# Reshaping a minibinder against a YgjP-like protein

Our target was a YgjP-like metallopeptidase domain-containing protein from Flavobacteriales.

Target sequence: MVIKWMEKRWGSCTCNGKITLNTELVKAPKACIEYVMVHELCHLVIRNHTKDFYDLQAKLLPDWQKWKEKLEKTLA

Starting binder: DDFLEELLEAAKENGDNPEFIKILLDILARIIKRFKKIAEEGGDSRAIKRVIRQLESIESELYKKLEKLEAQ

The two are predicted to dock like this:
Amino acid sequence: MVIKWMEKRWGSCTCNGKITLNTELVKAPKACIEYVMVHELCHLVIRNHTKDFYDLQAKLLPDWQKWKEKLEKTLA
Amino acid sequence: DDFLEELLEAAKENGDNPEFIKILLDILARIIKRFKKIAEEGGDSRAIKRVIRQLESIESELYKKLEKLEAQ
């Protein structure tokens, strides 16, 4: 039984700044991998999903919403 | 340190896949460049600079791992 898999998340960020990536992410398109990395890295700067969070994320990856939606469909 | 550990663990779980490491390095280079630009524009540069240092450390470790794998 694999116990290290993140059940329904591609990554996480703890209050200690620890970011964990789901190993299934290796199978996703490169742009989706970039989205997950950018999303979790933004949490190191801004913890909550505020306007400032999304503004930062958009500066790092302008098409983030497209890749987020693609990733969610891949995981269904 | 925490982000580095998780990326290295993911790389290990993929059987030390050089192609995946190359993908991560390409993404990291883009992200680092964008974070540096944001830091130059002001704002919360202390947190952003800390993230840049973590990313550069991760980049260095992944580069070392790739060189070892390709040197076999």
């Amino acid at each position: 039984m694999v116990i290290k898999w993140m059940e329904k998340r591609w990554g996480s960020c703890t209050c200690n700044g620890k970011i964990t990536l789901n190993t299934e992410l290796v199978k996703a398109p490169k742009a989706c991998i970039e989205y997950v990395m950018v999303h979790e890295l933004c949490h190191l700067v801004i913890r909550n999903h505020t306007k400032d969070f999304y503004d930062l994320q958009a500066k790092l990856l302008p098409d983030w919403q497209k890749w987020k939606e693609k990733l969610e469909k891949t995981l269904a | 340190d925490d982000f580095l550990e998780e990326l290295l663990e993911a790389a290990k779980e993929n059987g030390d896949n050089p192609e995946f490491i190359k993908i991560l390095l390409d993404i990291l280079a883009r992200i680092i460049k964008r974070f540096k630009k944001i830091a130059e524009e002001g704002g919360d540069s202390r947190a952003i600079k800390r993230v840049i240092r973590q990313l550069e450390s991760i980049e260095s470790e992944l580069y070392k791992k790739l060189e070892k794998l390709e040197a076999q």

Every structure and outcome here was predicted by computer, not measured at the bench.

## F20->I/L55->M

Let's begin with binder residues F20, which rested on the target's V26, and L55, which met its L41. The variant was predicted to perform on par with the reference, our best design so far, so we kept the starting sequence. I20 reached the target's N22, L25 and V26, and M55 still met L41. Both sites apparently accepted another hydrophobic side chain.

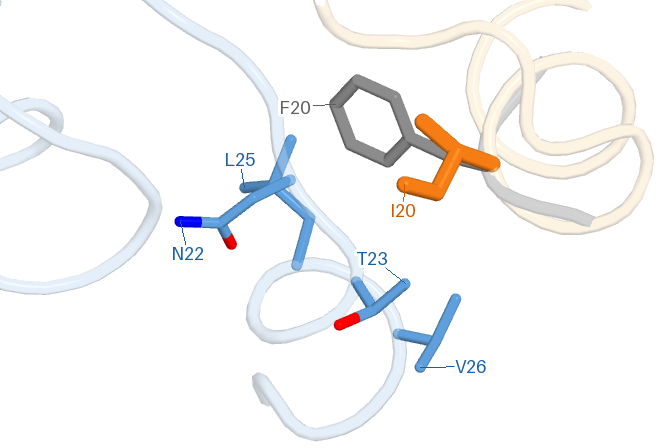
F20->I near target N22, T23, L25 and V26, with the old side chain gray, the new one orange and the target's residues blue. Here and below, any dashes link polar atoms that lie close in one sampled model; the description keeps to bonds found in a majority of the models.

## E13->D/F35->M

Binder E13 touched the target's T23, while F35 bridged its L41 and L60. With these substitutions, predicted binding held steady. The shorter D13 lost its contact, M35 kept only L60, and the binder shifted. Why those losses cost so little was unclear.

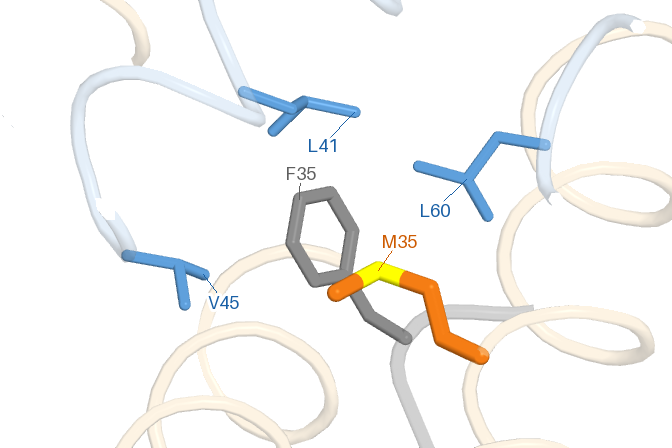
F35->M beside target L41, V45 and L60.

## E6->F/A47->T

Binder E6 lay against the target's T20, and A47 against its V45. Predicted affinity after the substitutions stood level with the reference. F6 moved to target L21 and T47 stayed on V45, perhaps an even exchange.

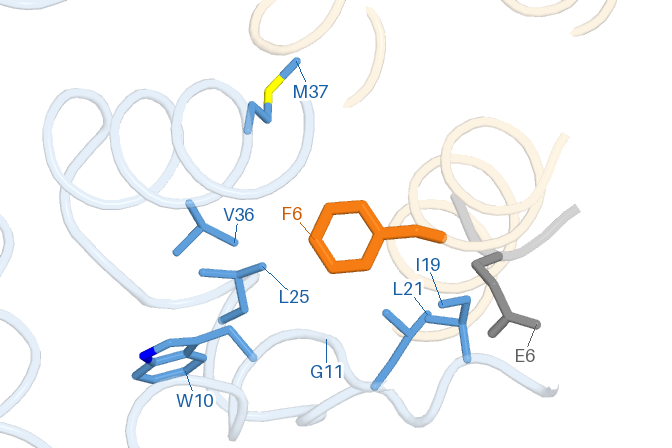
E6->F among target residues including I19, L21 and M37.

## I23->W/I38->F/E41->D

On the binder's second helix, I23 met the target's K30, I38 met its L56, K59 and L60, and E41 had no steady partner. The model rated this variant equivalent. W23 found target L25, V26 and I33, F38 kept the old partners, and D41 stayed free. But the binder moved, and its I27 and I31 lost contacts, possibly cancelling any benefit.

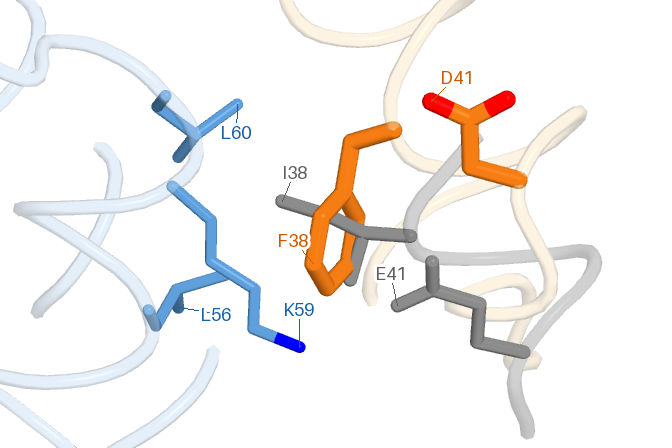
I38->F and E41->D with target L56, K59 and L60.

## E6->D/N14->F/I31->L

Here the binder's E6 touched target T20, N14 touched V26, and I31 covered M37, V38 and L41. Modelled binding was unaffected. D6 only grazed the target, F14 stayed on V26, and L31 traded L41 for E34. Leucine seemed an adequate hydrophobic stand-in.

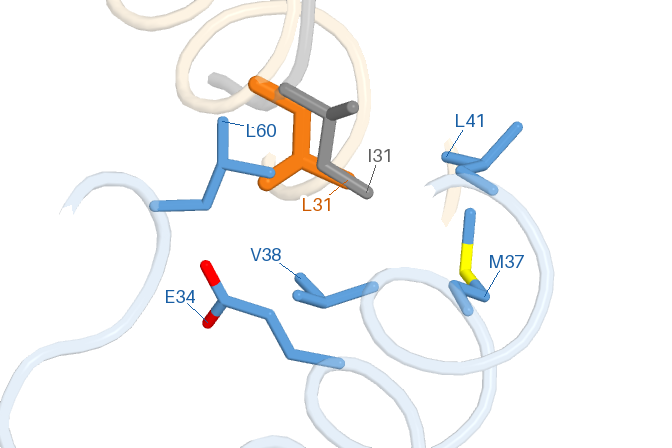
I31->L facing target E34, M37, V38, L41 and L60.

## D2->E/A47->R

Binder D2 leaned on the target's K18, and A47 on its V45. This variant, too, was predicted to match the reference. R47 added a hydrogen bond to the V45 backbone, but E2 disengaged and the binder shifted. Gains and losses may have balanced.

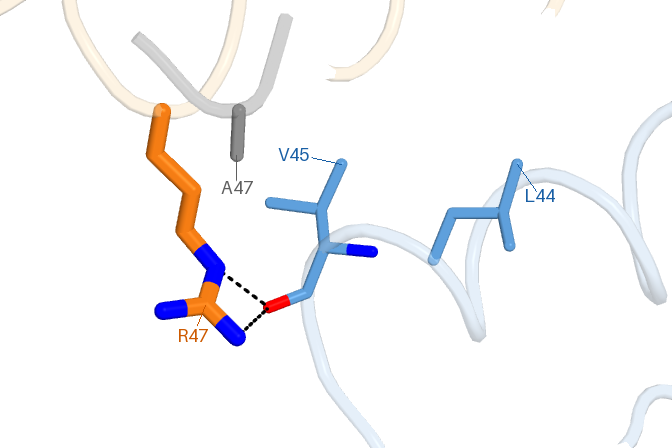
A47->R next to target L44 and V45.

## A11->L/I23->D/D44->Y

Neither A11 nor the loop residue D44 of the binder had a steady partner, while I23 lay against the target's K30. With these substitutions, predicted binding improved, and the variant became our reference.

Look at the new contacts. L11 reached target L21, and D23 formed a salt bridge with K30. Y44 settled against target V45 and I46 and hydrogen-bonded to D52, a natural job for a ring tipped with a hydroxyl. Elsewhere, binder E41 paired with target K59. Any of the three substitutions could have contributed.

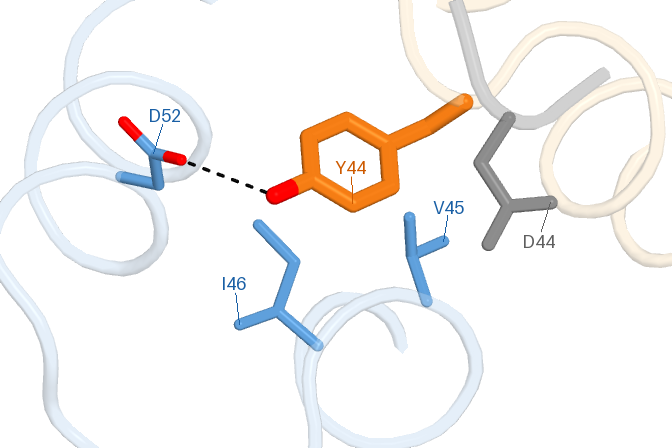
D44->Y with target V45, I46 and D52.

## K37->R/G43->L/V51->I

Of these binder residues, only V51 touched the target, at L44. Computed affinity stood level with the reference, which we kept. R37 and L43 found no partner and I51 stayed on L44, so the extra bulk seemed to add little.

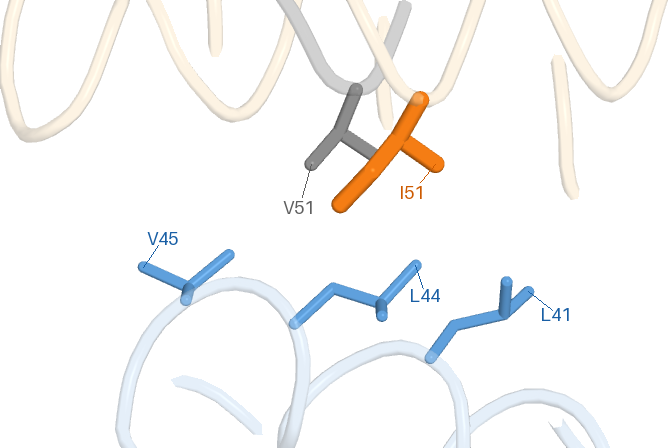
V51->I near target L41, L44 and V45.

## L24->F/L55->N

Binder L24 only brushed the target's I33 and M37, while L55 met its L41. The prediction came out worse, and we dropped the variant. F24 engaged M37 and N55 remained by L41, but the binder shifted and its D26 lost a salt bridge to target K30. The bulky ring may have displaced the helix, or the polar amide may have suited leucine poorly.

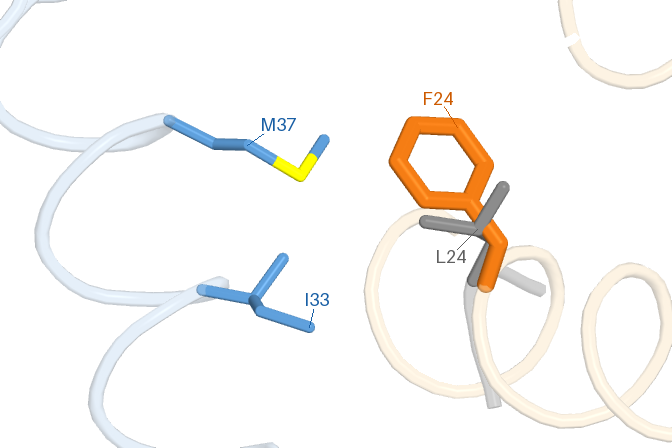
L24->F beside target I33 and M37.

## L11->E/L28->I

Binder L11 rested on target L21, and L28 on M37. Under these substitutions, predicted binding was essentially unchanged, and the reference stayed. The binder repositioned, with E11 against target K4 and I28 still on M37. Leucine at position 11 therefore looked dispensable.

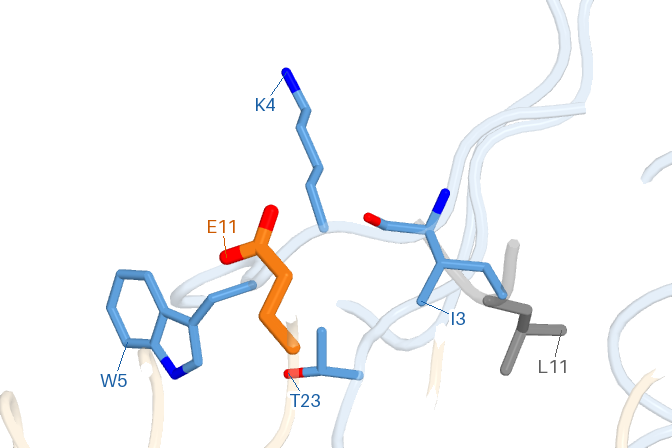
L11->E with target I3, K4, W5 and T23.

## F3->W/D23->Q/I27->V

Binder F3 touched target I19 and E40, D23 paired with K30, and I27 spanned K30, I33, E34 and M37. The variant was predicted to perform worse than the reference and was set aside. In a shifted complex, W3 moved to target M1, neutral Q23 lost the salt bridge, and the smaller V27 lost I33. Each was a plausible cost.

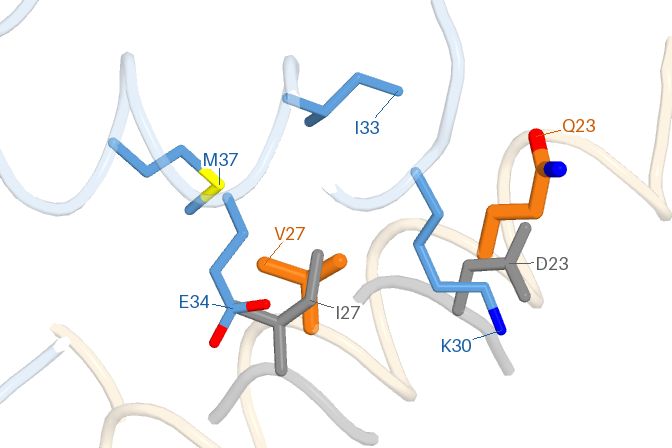
I27->V and D23->Q with target K30, I33, E34 and M37.

## A10->V/L11->T

The binder's A10 and L11 both touched the target's L21. With this pair replaced, predicted binding improved, and we had a new reference.

V10 contacted target L21, T23 and V26, while T11 had no steady partner. Binder F3 also gained target M37 and L41, and D2 met K18. Valine may have filled the space better, or losing leucine may have let the helix settle; we could not separate the two.

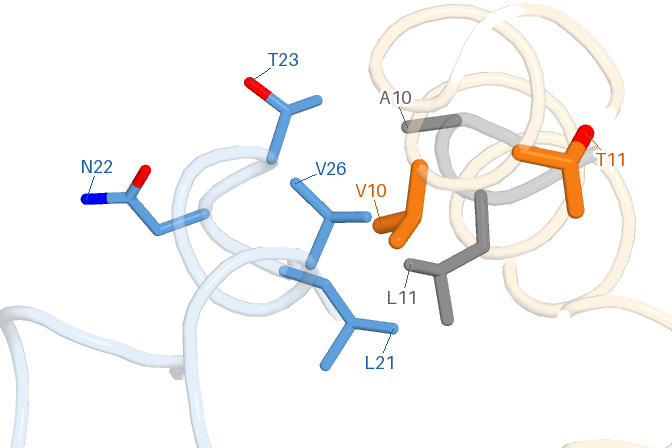
A10->V and L11->T by target L21, N22, T23 and V26.

## E6->K/L7->Y/E41->D

By now, binder E6 touched target T20 and L21 and hydrogen-bonded to the L21 backbone. L7 met target L21 and M37, and E41 paired with K59. Predicted affinity fell below the reference, which we retained. K6 and D41 had no steady partners, Y7 moved to target K4, and binder F3 lost I19 and L21. The first helix had apparently been unseated.

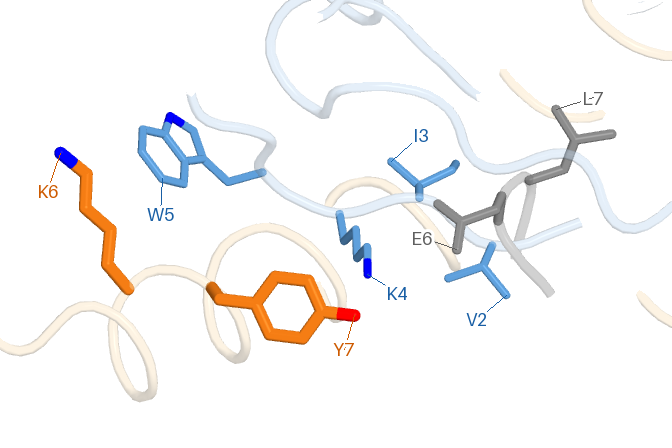
L7->Y and E6->K with target V2, I3, K4 and W5.

## D2->S/L4->A/I38->L

Binder D2 touched target K18, L4 had no steady partner, and I38 met L56, K59 and L60. The model ranked this variant lower, so we moved on without it. S2 kept K18 and gained a hydrogen bond to the target's I19 backbone, A4 stayed free, and L38 lost L56. That loss may have mattered, although an earlier variant had lost the same contact harmlessly, so the contacts left this result unexplained.

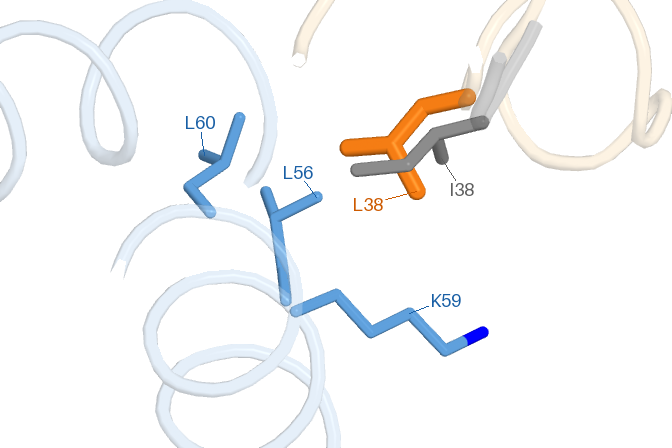
I38->L against target L56, K59 and L60.

## E13->S/D23->E/L55->V

Binder E13 touched target T23 and V26, D23 paired with K30, and L55 met L41. Modelled binding was worse, and the reference stood. S13 kept only T23, and V55 stayed on L41. Notice that E23 retained the charge yet scarcely reached K30, suggesting that this salt bridge depended on geometry too.

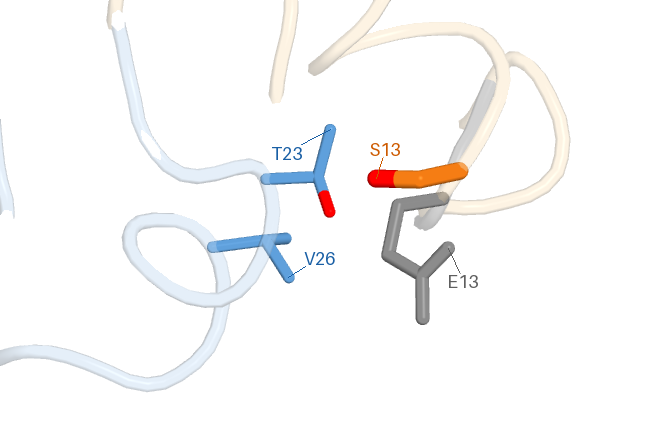
E13->S near target T23 and V26.

## F3->P/N14->H/I58->T

Binder F3 nestled among target I19, L21, M37 and L41, N14 touched V26, and I58 had no steady partner. The variant was predicted to underperform the reference and was discarded. H14 touched target T23 and V26, and T58 reached M1, but P3 held nothing. Binder E6 also lost its hydrogen bond. Removing the aromatic anchor was the likeliest cause.

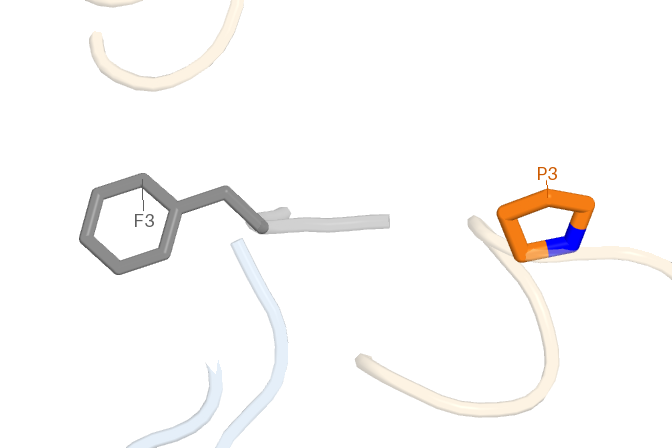
F3->P, with no target residue close enough to be drawn.

## E6->I/F20->L/A47->P

Binder E6 touched target T20 and hydrogen-bonded to L21, F20 met V26 and I33, and A47 met V45. Predicted binding weakened, so the reference remained. I6 touched L21 without the hydrogen bond, L20 lost I33, and P47 stayed on V45. Position 6 had tolerated changes before that bond appeared, so it may have mattered only later. Proline could also have disturbed the third helix.

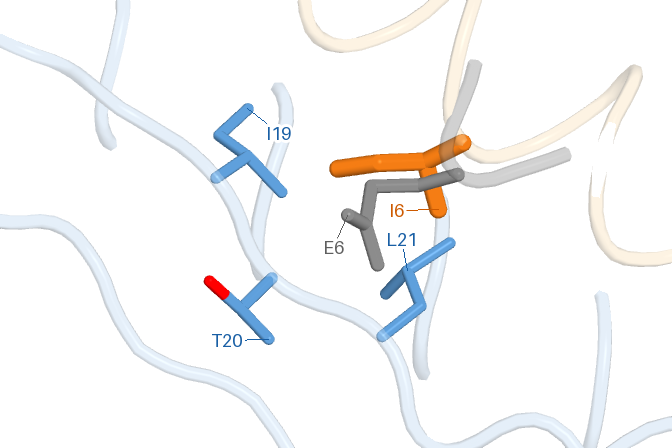
E6->I beside target I19, T20 and L21.

## What the predictions favored

The best design came from A10->V/L11->T and differed from the start by A10->V/A11->T/I23->D/D44->Y. Its interface was modelled with confidence, and its predicted binding was far better than the start's.

Final binder: DDFLEELLEVTKENGDNPEFIKDLLDILARIIKRFKKIAEEGGYSRAIKRVIRQLESIESELYKKLEKLEAQ

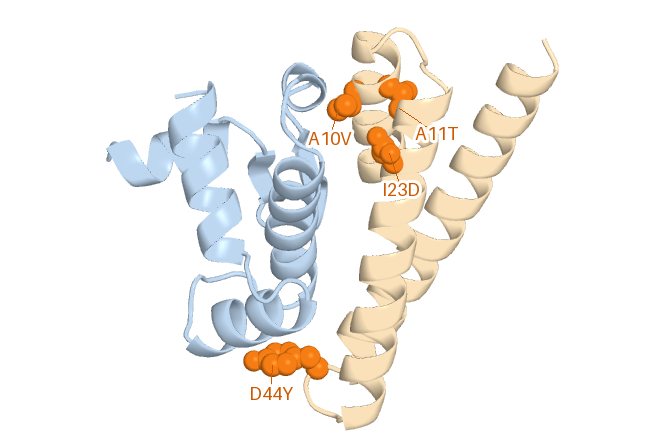
The final complex, with the target pale blue, the binder pale orange and the side chains that differ from the start as orange spheres.

So what did this target want? Because substitutions came in groups, these lessons are inferences. The predictions favored hydrophobic cover for the target's I19, L21, V26, I33, M37 and L41, supplied by binder F3, L7, V10, F20, I27 and I31. Binder F35 and I38 extended that cover to target L60, and I48, V51 and L55 lined the stretch from target L41 to V45.

Around this core, they favored well-placed polar groups on the binder: aspartate at 23 for target K30, glutamate at 6 for the L21 backbone, glutamate at 41 for K59, and tyrosine at 44 for V45, I46 and D52. Binder position 11 needed no contact at all.

They disfavored variants that replaced binder F3 or L7, swapped D23 for glutamine or glutamate, shrank I27 or L55, or removed the E6 hydrogen bond once it had formed. Extra bulk alone was not enough; the predicted gains came when new contacts were added and the binder stayed in place.